# A nanobody against a bacterial nucleotidyltransferase domain protein

The target is a bacterial polymerase beta nucleotidyltransferase domain-containing protein.

Target sequence: MNDAAIREYHARRDRELRQEREALRLEVLESAREAIRRSAPLFPAIRAVYLFGSLLKPERFRPDSDVDVAIDCDDIEVETPFCRKLEEALERDVDLRPRIGAVARAVEQGGELCHEREIPGP

Starting nanobody, numbered sequentially along the chain: QVQLVESGGRLVQTGGSLRLSCAASGDAFRGYIMGWFRQAPGKEREFVAAITWRKGRTYYADSVAGRFTISRDNAKNTVALQMNSLKPEDTAIYYCAAGLGARRIELYRYWGQGTQVTVSS

Backbone model:
């Protein structure tokens, strides 16, 4: 097999892998939005939930990427059960962090608000 | 370049136990969800169990929950399936797989050749 044929084989394989990863990224992103929308209201202490990181960046979601979630929450004990509910829905690891420090800056640079607690009416 | 090699399949009696092992070679093991699937004669390949890379969260088909346990050793690049309380309906070729989704077979890119498990009544 000549060098040109070897290069074309690898190039085709690489394009196919990128396309598959990108399709997965978009599916996971939509599923994450839905999981947050359904699950966050079950926890009244949650004020807001954001997605950020590689999930939101075209072609950057890789096999070892977590789903990165940032949270504004009045009760730290809610973080673990909410994270587990998301992991059950998404069938993959979720990295849930308070939106402070570096996480707050990352959300500011490229995050997506997915849930915001309604302020109760009178 | 990624190879998955299953071992441990054999004939056992109903109620018995069996441990399957899967050795992965190459660098594609890192980051992947590892799963076990099975295929009985004349049936489609079906999900059995999966385990995530970083947190090690596990997922099981309802038919095996409570009887089977998946584990992984990322330092040794191995995945195991401990099968207890075996039933004749567990008879199948068991496949180790690596991929990007837990239960969804279409998201698994790398597959072993399979190991036969036969459960006699």
């Amino acid at each position: 097999m000549n060098d040109a044929a070897i290069r074309e084989y690898h190039a085709r394989r690489d394009r196919e892998l990128r396309q598959e990863r990108e399709a997965l990224r978009l599916e996971v992103l939509e599923s994450a939005r839905e999981a947050i929308r359904r699950s966050a209201p079950l926890f009244p202490a949650i004020r807001a939930v954001y997605l950020f990181g590689s999930l939101l960046k075209p072609e950057r979601f890789r096999p070892d990427s977590d789903v990165d979630v940032a949270i504004d929450c009045d009760d730290i004990e809610v973080e673990t059960p909410f994270c587990r509910k998301l992991e059950e829905a998404l069938e993959r690891d979720v990295d849930l962090r308070p939106r402070i420090g570096a996480v707050a800056r990352a959300v500011e640079q490229g995050g997506e608000l997915c849930h915001e607690r309604e302020i109760p009416g009178p | 370049q990624v190879q998955l090699v299953e071992s441990g399949g054999r004939l056992v009696q109903t109620g018995g136990s069996l441990r399957l092992s899967c050795a992965a070679s190459g660098d594609a093991f890192r980051g992947y969800i590892m799963g076990w699937f099975r295929q009985a004669p004349g049936k489609e390949r079906e999900f059995v169990a999966a385990i995530t890379w970083r947190k090690g969260r596990t997922y099981y088909a309802d038919s095996v929950a409570g009887r089977f346990t998946i584990s992984r050793d990322n330092a040794k690049n191995t995945v195991a399936l401990q099968m207890n309380s075996l039933k004749p309906e567990d008879t199948a070729i068991y496949y180790c797989a690596a991929g990007l989704g837990a239960r969804r077979i279409e998201l698994y890119r790398y597959w072993g050749q399979g190991t036969q498990v036969t459960v006699s009544s």

Every structure and binding outcome here is a computer prediction, and none has been measured in the laboratory.

## The charged side chains of the binding loops

What happens when the nanobody takes G31A and R103Y together? G31, in CDR1, only grazes the target's P63 and D64, while R103, in CDR3, lies against the target's E91 and forms a salt bridge with it. The pair is predicted to be very harmful, so the starting design remains the template for further mutations. The variant cannot be placed on the target with confidence. Tyrosine has no positive charge to offer a glutamate, which may explain the loss, but the alanine could also be responsible.

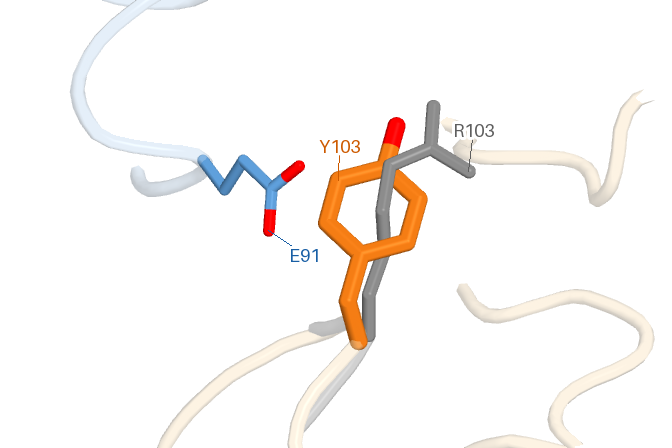
R103Y is laid onto the template's pose near the target's E91, with the old side chain in gray, the new one in orange and the target in blue. These views use one predicted model apiece and draw its polar contacts as dashes; the discussion ignores those that don't recur across predictions.

Does the binder need the salt bridge between its R104 and the target's E27, or will R104S do? This variant is expected to be a weaker binder and is set aside. The short, neutral serine makes no lasting contact with the target. Elsewhere, the binder's R57 loses its salt bridge to the target's E88, and the binder's R109 comes away from the target's L17. Removing a charge pair may thus loosen the fit well beyond the mutated site.

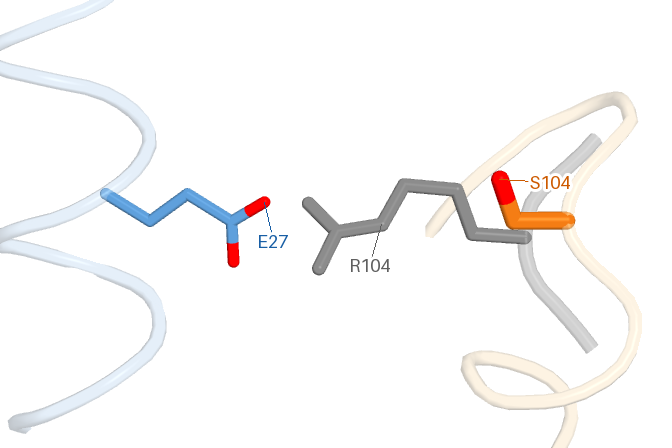
R104S is shown with the target's E27.

What about G31N with R57K? The binder's G31 again gives up only a glancing touch on the target's P63 and D64, whereas R57, in CDR2, rests against the target's E87 and forms salt bridges with E87 and E88. A much weaker binder is expected, and the template stays. No reliable pose emerges. Lysine keeps the charge but lacks arginine's broad hydrogen-bonding tip, and asparagine may crowd a place suited to glycine. Either mutation could account for the result.

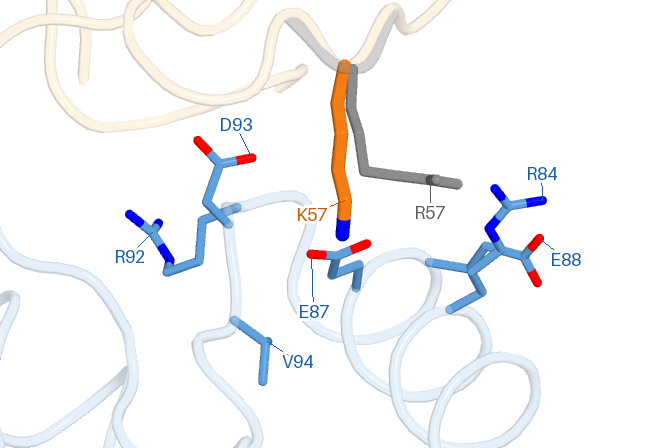
R57K is overlaid on the template's pose among the target's R84, E87, E88, R92, D93 and V94.

## CDR2 and its partners in CDR3

Can T58P matter, when the binder's T58 has no regular contact with the target? The mutation is predicted to be helpful, and this variant becomes the template. Proline does not engage the target either, so contacts do not explain the gain. One possibility is that its ring restricts the backbone and steadies the neighboring R57 and Y59, which do reach the target.

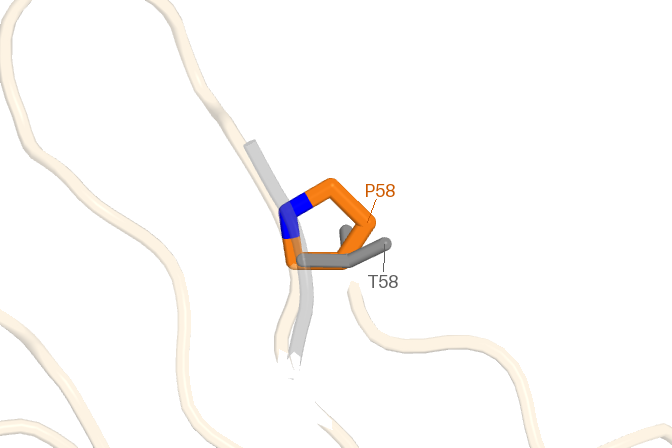
T58P is shown with no target residue close enough to be drawn.

How does the new template respond to Y59N and L100I? Its Y59 hydrogen-bonds to the backbone of the target's E87 and R92 and leans on E91. Its L100, in CDR3, sits against the target's L24 and P63 and makes a backbone hydrogen bond to R92. Together the mutations are predicted to be very harmful, and neither is kept. The model finds no convincing arrangement for the complex. Asparagine is probably too short to replace tyrosine, and isoleucine branches closer to the backbone than leucine does, but their effects cannot be separated.

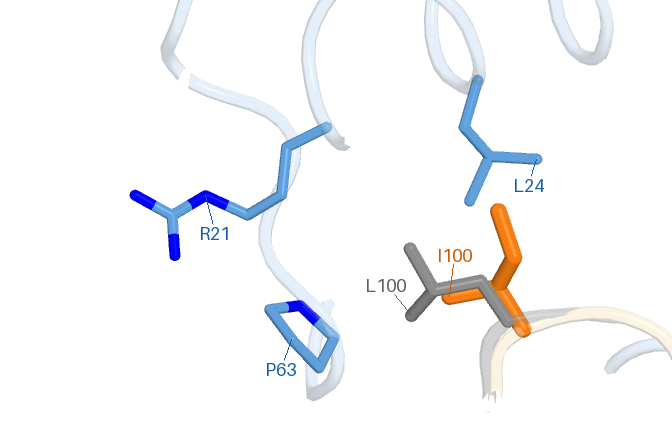
L100I is superimposed on the template's pose beside the target's R21, L24 and P63.

What is a methyl group worth? T52S removes one from the binder's T52, which both touches the target's D93 and hydrogen-bonds to it. The variant is expected to be a far weaker binder, so threonine stays. Although serine still has a hydroxyl, the binding pose becomes uncertain. The methyl probably fills space against the aspartate and helps aim the hydroxyl, which would make the shape of this residue as important as its polar group.

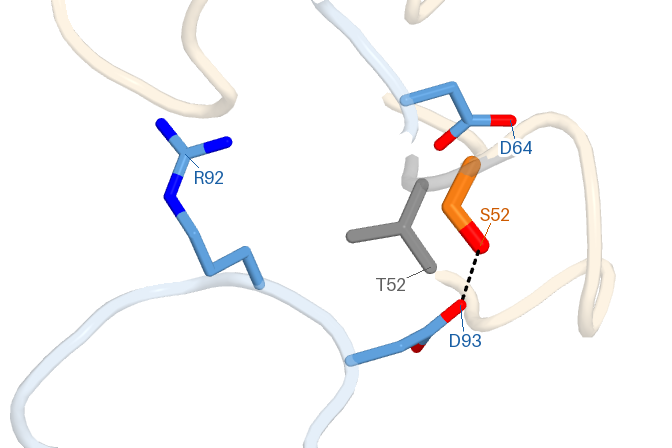
T52S is shown with the target's D64, R92 and D93.

Suppose CDR3 takes R104D and R109N: what follows? The binder's R104 pairs with the target's E27, and its R109 lies against the target's L17 while forming a salt bridge with E20. The combination is predicted to be highly harmful and is dropped. No dependable pose remains. A likely reason is electrostatic, since both positive charges vanish from beside a helical, acidic stretch of the target and the aspartate may repel E27. How much each mutation contributes is unknown.

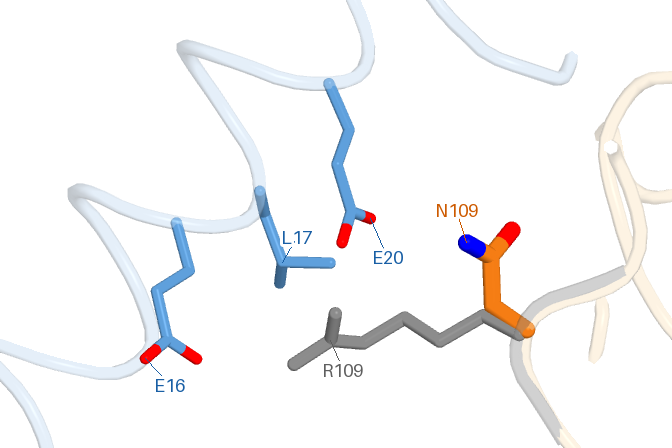
R109N is laid onto the template's pose near the target's E16, L17 and E20.

How do T52R and Y59H fare in CDR2? They replace the threonine that touches and hydrogen-bonds to the target's D93, and the tyrosine that lies on the target's E91 and reaches the backbone of E87 and R92. The result is expected to be a much weaker binder, leaving the template as it is. Its position on the target is unresolved. Arginine complements aspartate in charge but may be too large for a site that fits threonine, and histidine cannot match tyrosine's reach. Either or both could be at fault.

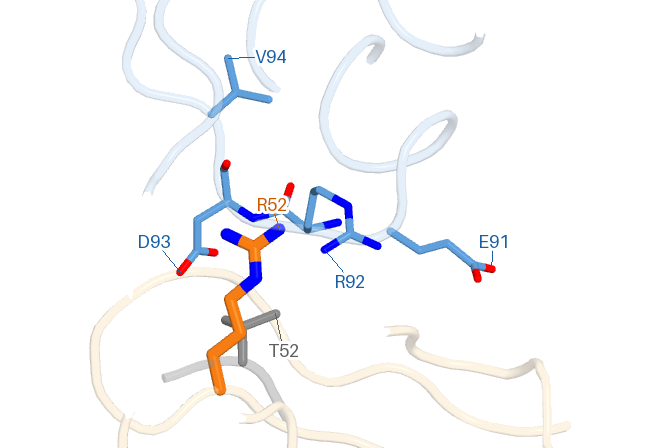
T52R is overlaid on the template's pose with the target's E91, R92, D93 and V94.

What does Y59W do alone, putting a larger ring where the binder's tyrosine meets the target's E91 and the backbone of E87 and R92? It is predicted to be harmful and is not carried forward. Tryptophan still lies against E91, and now touches and hydrogen-bonds to the target's E88. The binder's R103 also gains a salt bridge to E88 and a backbone hydrogen bond to E91. Yet the hydrogen bonds from position 59 to the target's backbone are gone, which suggests that they are worth more than the contacts gained.

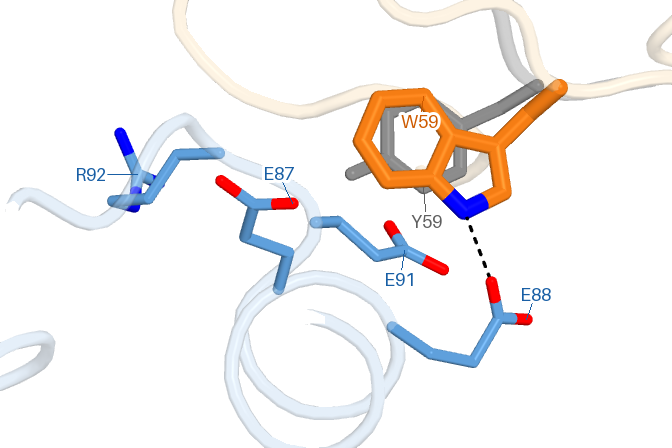
Y59W is shown with the target's E87, E88, E91 and R92.

## CDR3 and the surface around the target's E91

The binder's R103 both lies against the target's E91 and pairs with its charge, so what happens with the nonpolar substitution R103L? The mutation is predicted to be very harmful and is discarded. Leucine keeps the contact with E91 but cannot form the salt bridge. Simply covering this glutamate appears insufficient, perhaps because its carboxylate is left without a positive charge nearby.

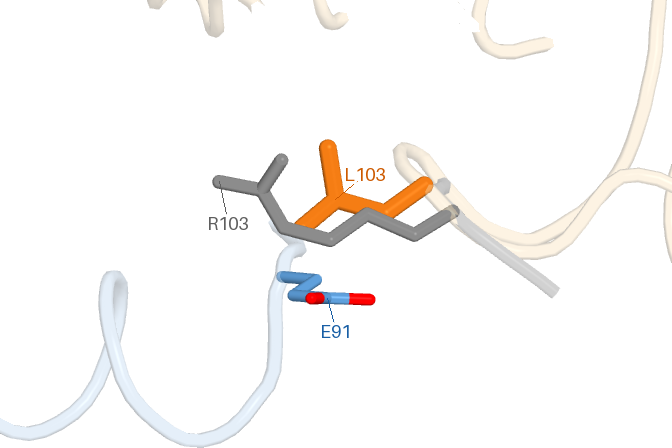
R103L is shown beside the target's E91.

Are arginine and lysine interchangeable at the binder's salt bridge to the target's E27? With R104K, the variant is expected to be a weaker binder, and the template keeps its arginine. Lysine still forms the salt bridge, so the contacts offer no clear explanation. Arginine's longer reach and flat guanidinium group may give a better geometry, which would fit serine's shortfall here as well.

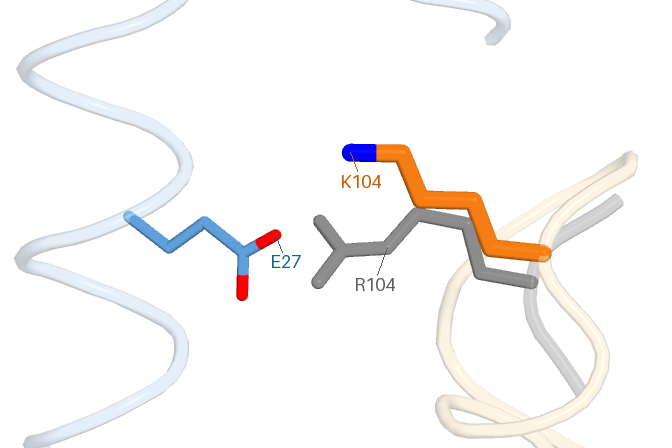
R104K is shown with the target's E27.

What about R103N, a polar but uncharged replacement for the binder arginine that rests on and salt-bridges to the target's E91? A far weaker binder is expected, and the mutation is left behind. The model cannot settle on a trustworthy complex. Asparagine can donate hydrogen bonds, but it is short and neutral. Taken with the leucine and tyrosine variants, this suggests that position 103 favors a long, positively charged side chain.

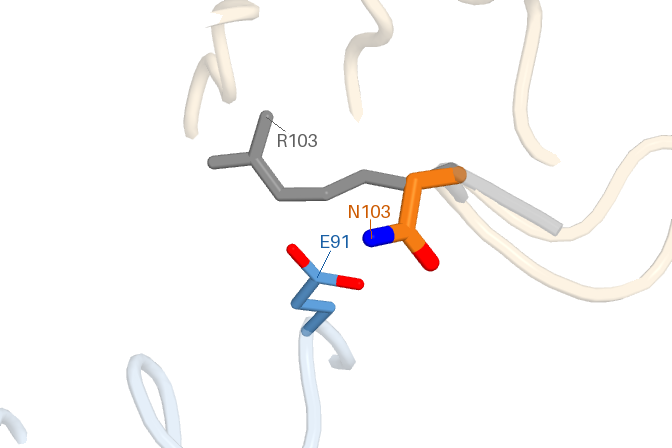
R103N is shown near the target's E91.

What comes of combining G101V with R103K? The binder's G101 only brushes the target's R92, while R103 has its close contact and salt bridge with the target's E91. This pair is predicted to be helpful, and the variant becomes the template, with P58 retained. Valine nestles against E91 and R92. Lysine lies along E91 and hydrogen-bonds to it through the backbone, though without a salt bridge, and the binder's A102 gains a backbone-to-backbone hydrogen bond with E91.

Valine may fill a gap and settle the loop, while lysine preserves the positive charge that the other replacements at 103 lack. If so, charge near E91 matters more than a direct salt bridge. Neither mutation appears alone, so the credit belongs to the pair.

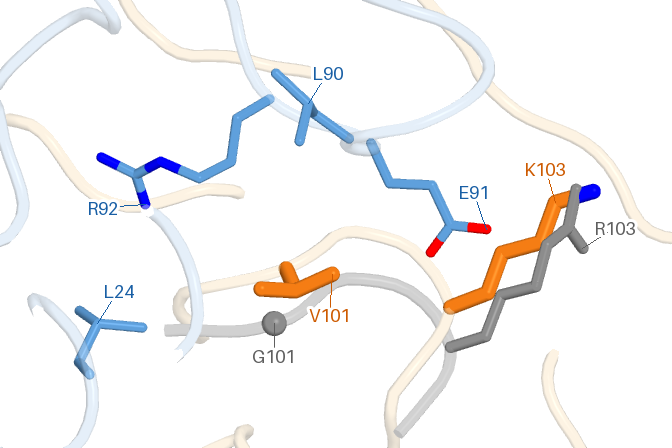
G101V and R103K are shown with the target's L24, L90, E91 and R92.

How does this template take T52I and V101S? Its T52 touches and hydrogen-bonds to the target's D93, and its V101 sits against the target's E91 and R92. The mutations are predicted to be very harmful together, and both are rejected. There is no credible pose to inspect. Isoleucine keeps threonine's branching but loses the hydroxyl, while serine gives up much of valine's nonpolar surface. Both losses are plausible causes, and this variant cannot distinguish them.

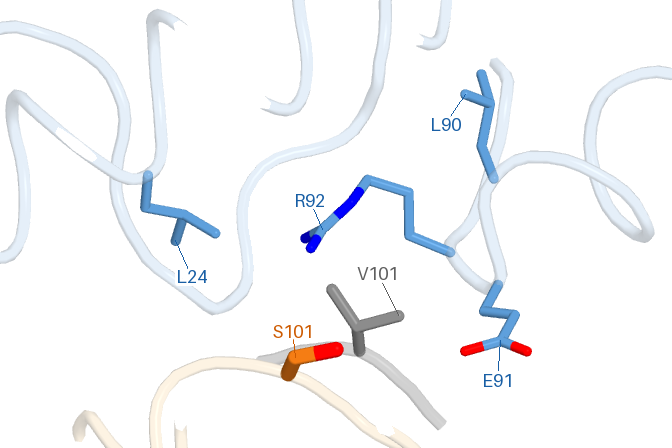
V101S is shown with the target's L24, L90, E91 and R92.

What does L100Y do, where the binder's leucine rests on the target's L24 and P63 and makes a backbone hydrogen bond to R92? The variant is expected to be a stronger binder and becomes the template. Tyrosine preserves those interactions and adds a hydrogen bond to the target's E20. The binder's G31 also gains a backbone-to-backbone hydrogen bond with the target's D64, although the binder's R109 now sits near the like charge of the target's R13. The ring probably covers the nonpolar patch while carrying its hydroxyl to an acid that leucine cannot engage.

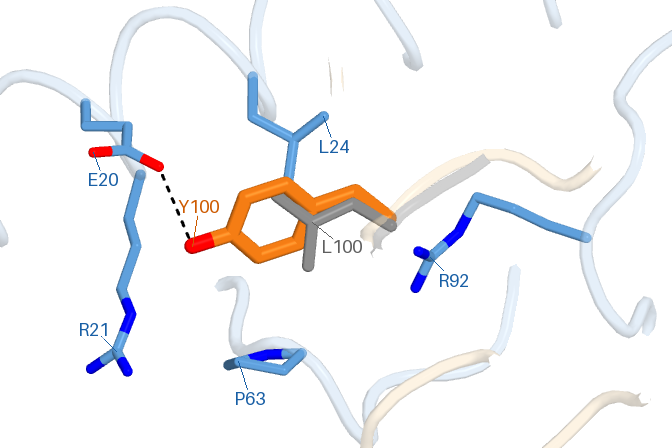
L100Y is shown with the target's E20, R21, L24, P63 and R92.

## The whole interface

The best design carries T58P, L100Y, G101V and R103K. It is expected to be a much stronger binder than the starting nanobody, and its interface is modelled with confidence.

Final sequence: QVQLVESGGRLVQTGGSLRLSCAASGDAFRGYIMGWFRQAPGKEREFVAAITWRKGRPYYADSVAGRFTISRDNAKNTVALQMNSLKPEDTAIYYCAAGYVAKRIELYRYWGQGTQVTVSS

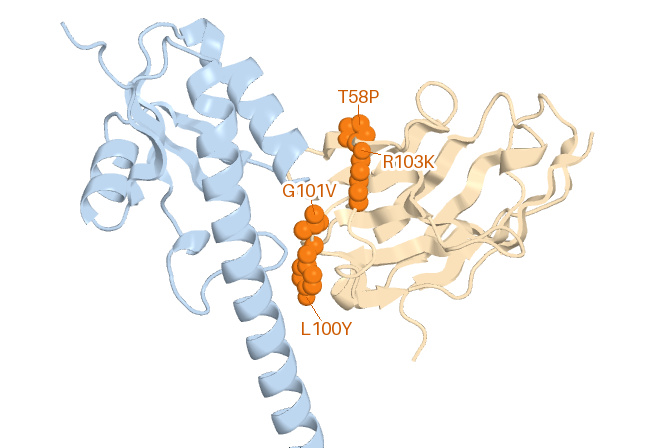
The final complex is shown with the target in pale blue, the binder in pale orange and the side chains that differ from the start as orange spheres.

What, then, does this target want from a binder? The predictions favor positive side chains facing its acidic surface. The binder's R54 pairs with the target's D66, K55 and R57 with E87, R104 with E27, and R109 with E20. Arginine is preferred to lysine at 104, whereas lysine serves at 103 in the company of V101.

Around the target's loop from E91 to D93, the predictions favor a close fit and hydrogen bonds involving the backbone. On the binder, that means threonine at 52 against the target's D93, tyrosine at 59 reaching the backbone of E87, and the stretch from V101 to K103 lying along E91. Tyrosine at 100 suits the mixed surface of the target's L24, P63 and E20, and proline is favored at 58 despite making no steady contact. Glycine is the cautious choice at 31, though its replacements appear only alongside other mutations.

The predictions argue against neutral side chains at 103, against removing or reversing the charge at 104, and against replacing T52 or Y59, even with residues that look chemically similar.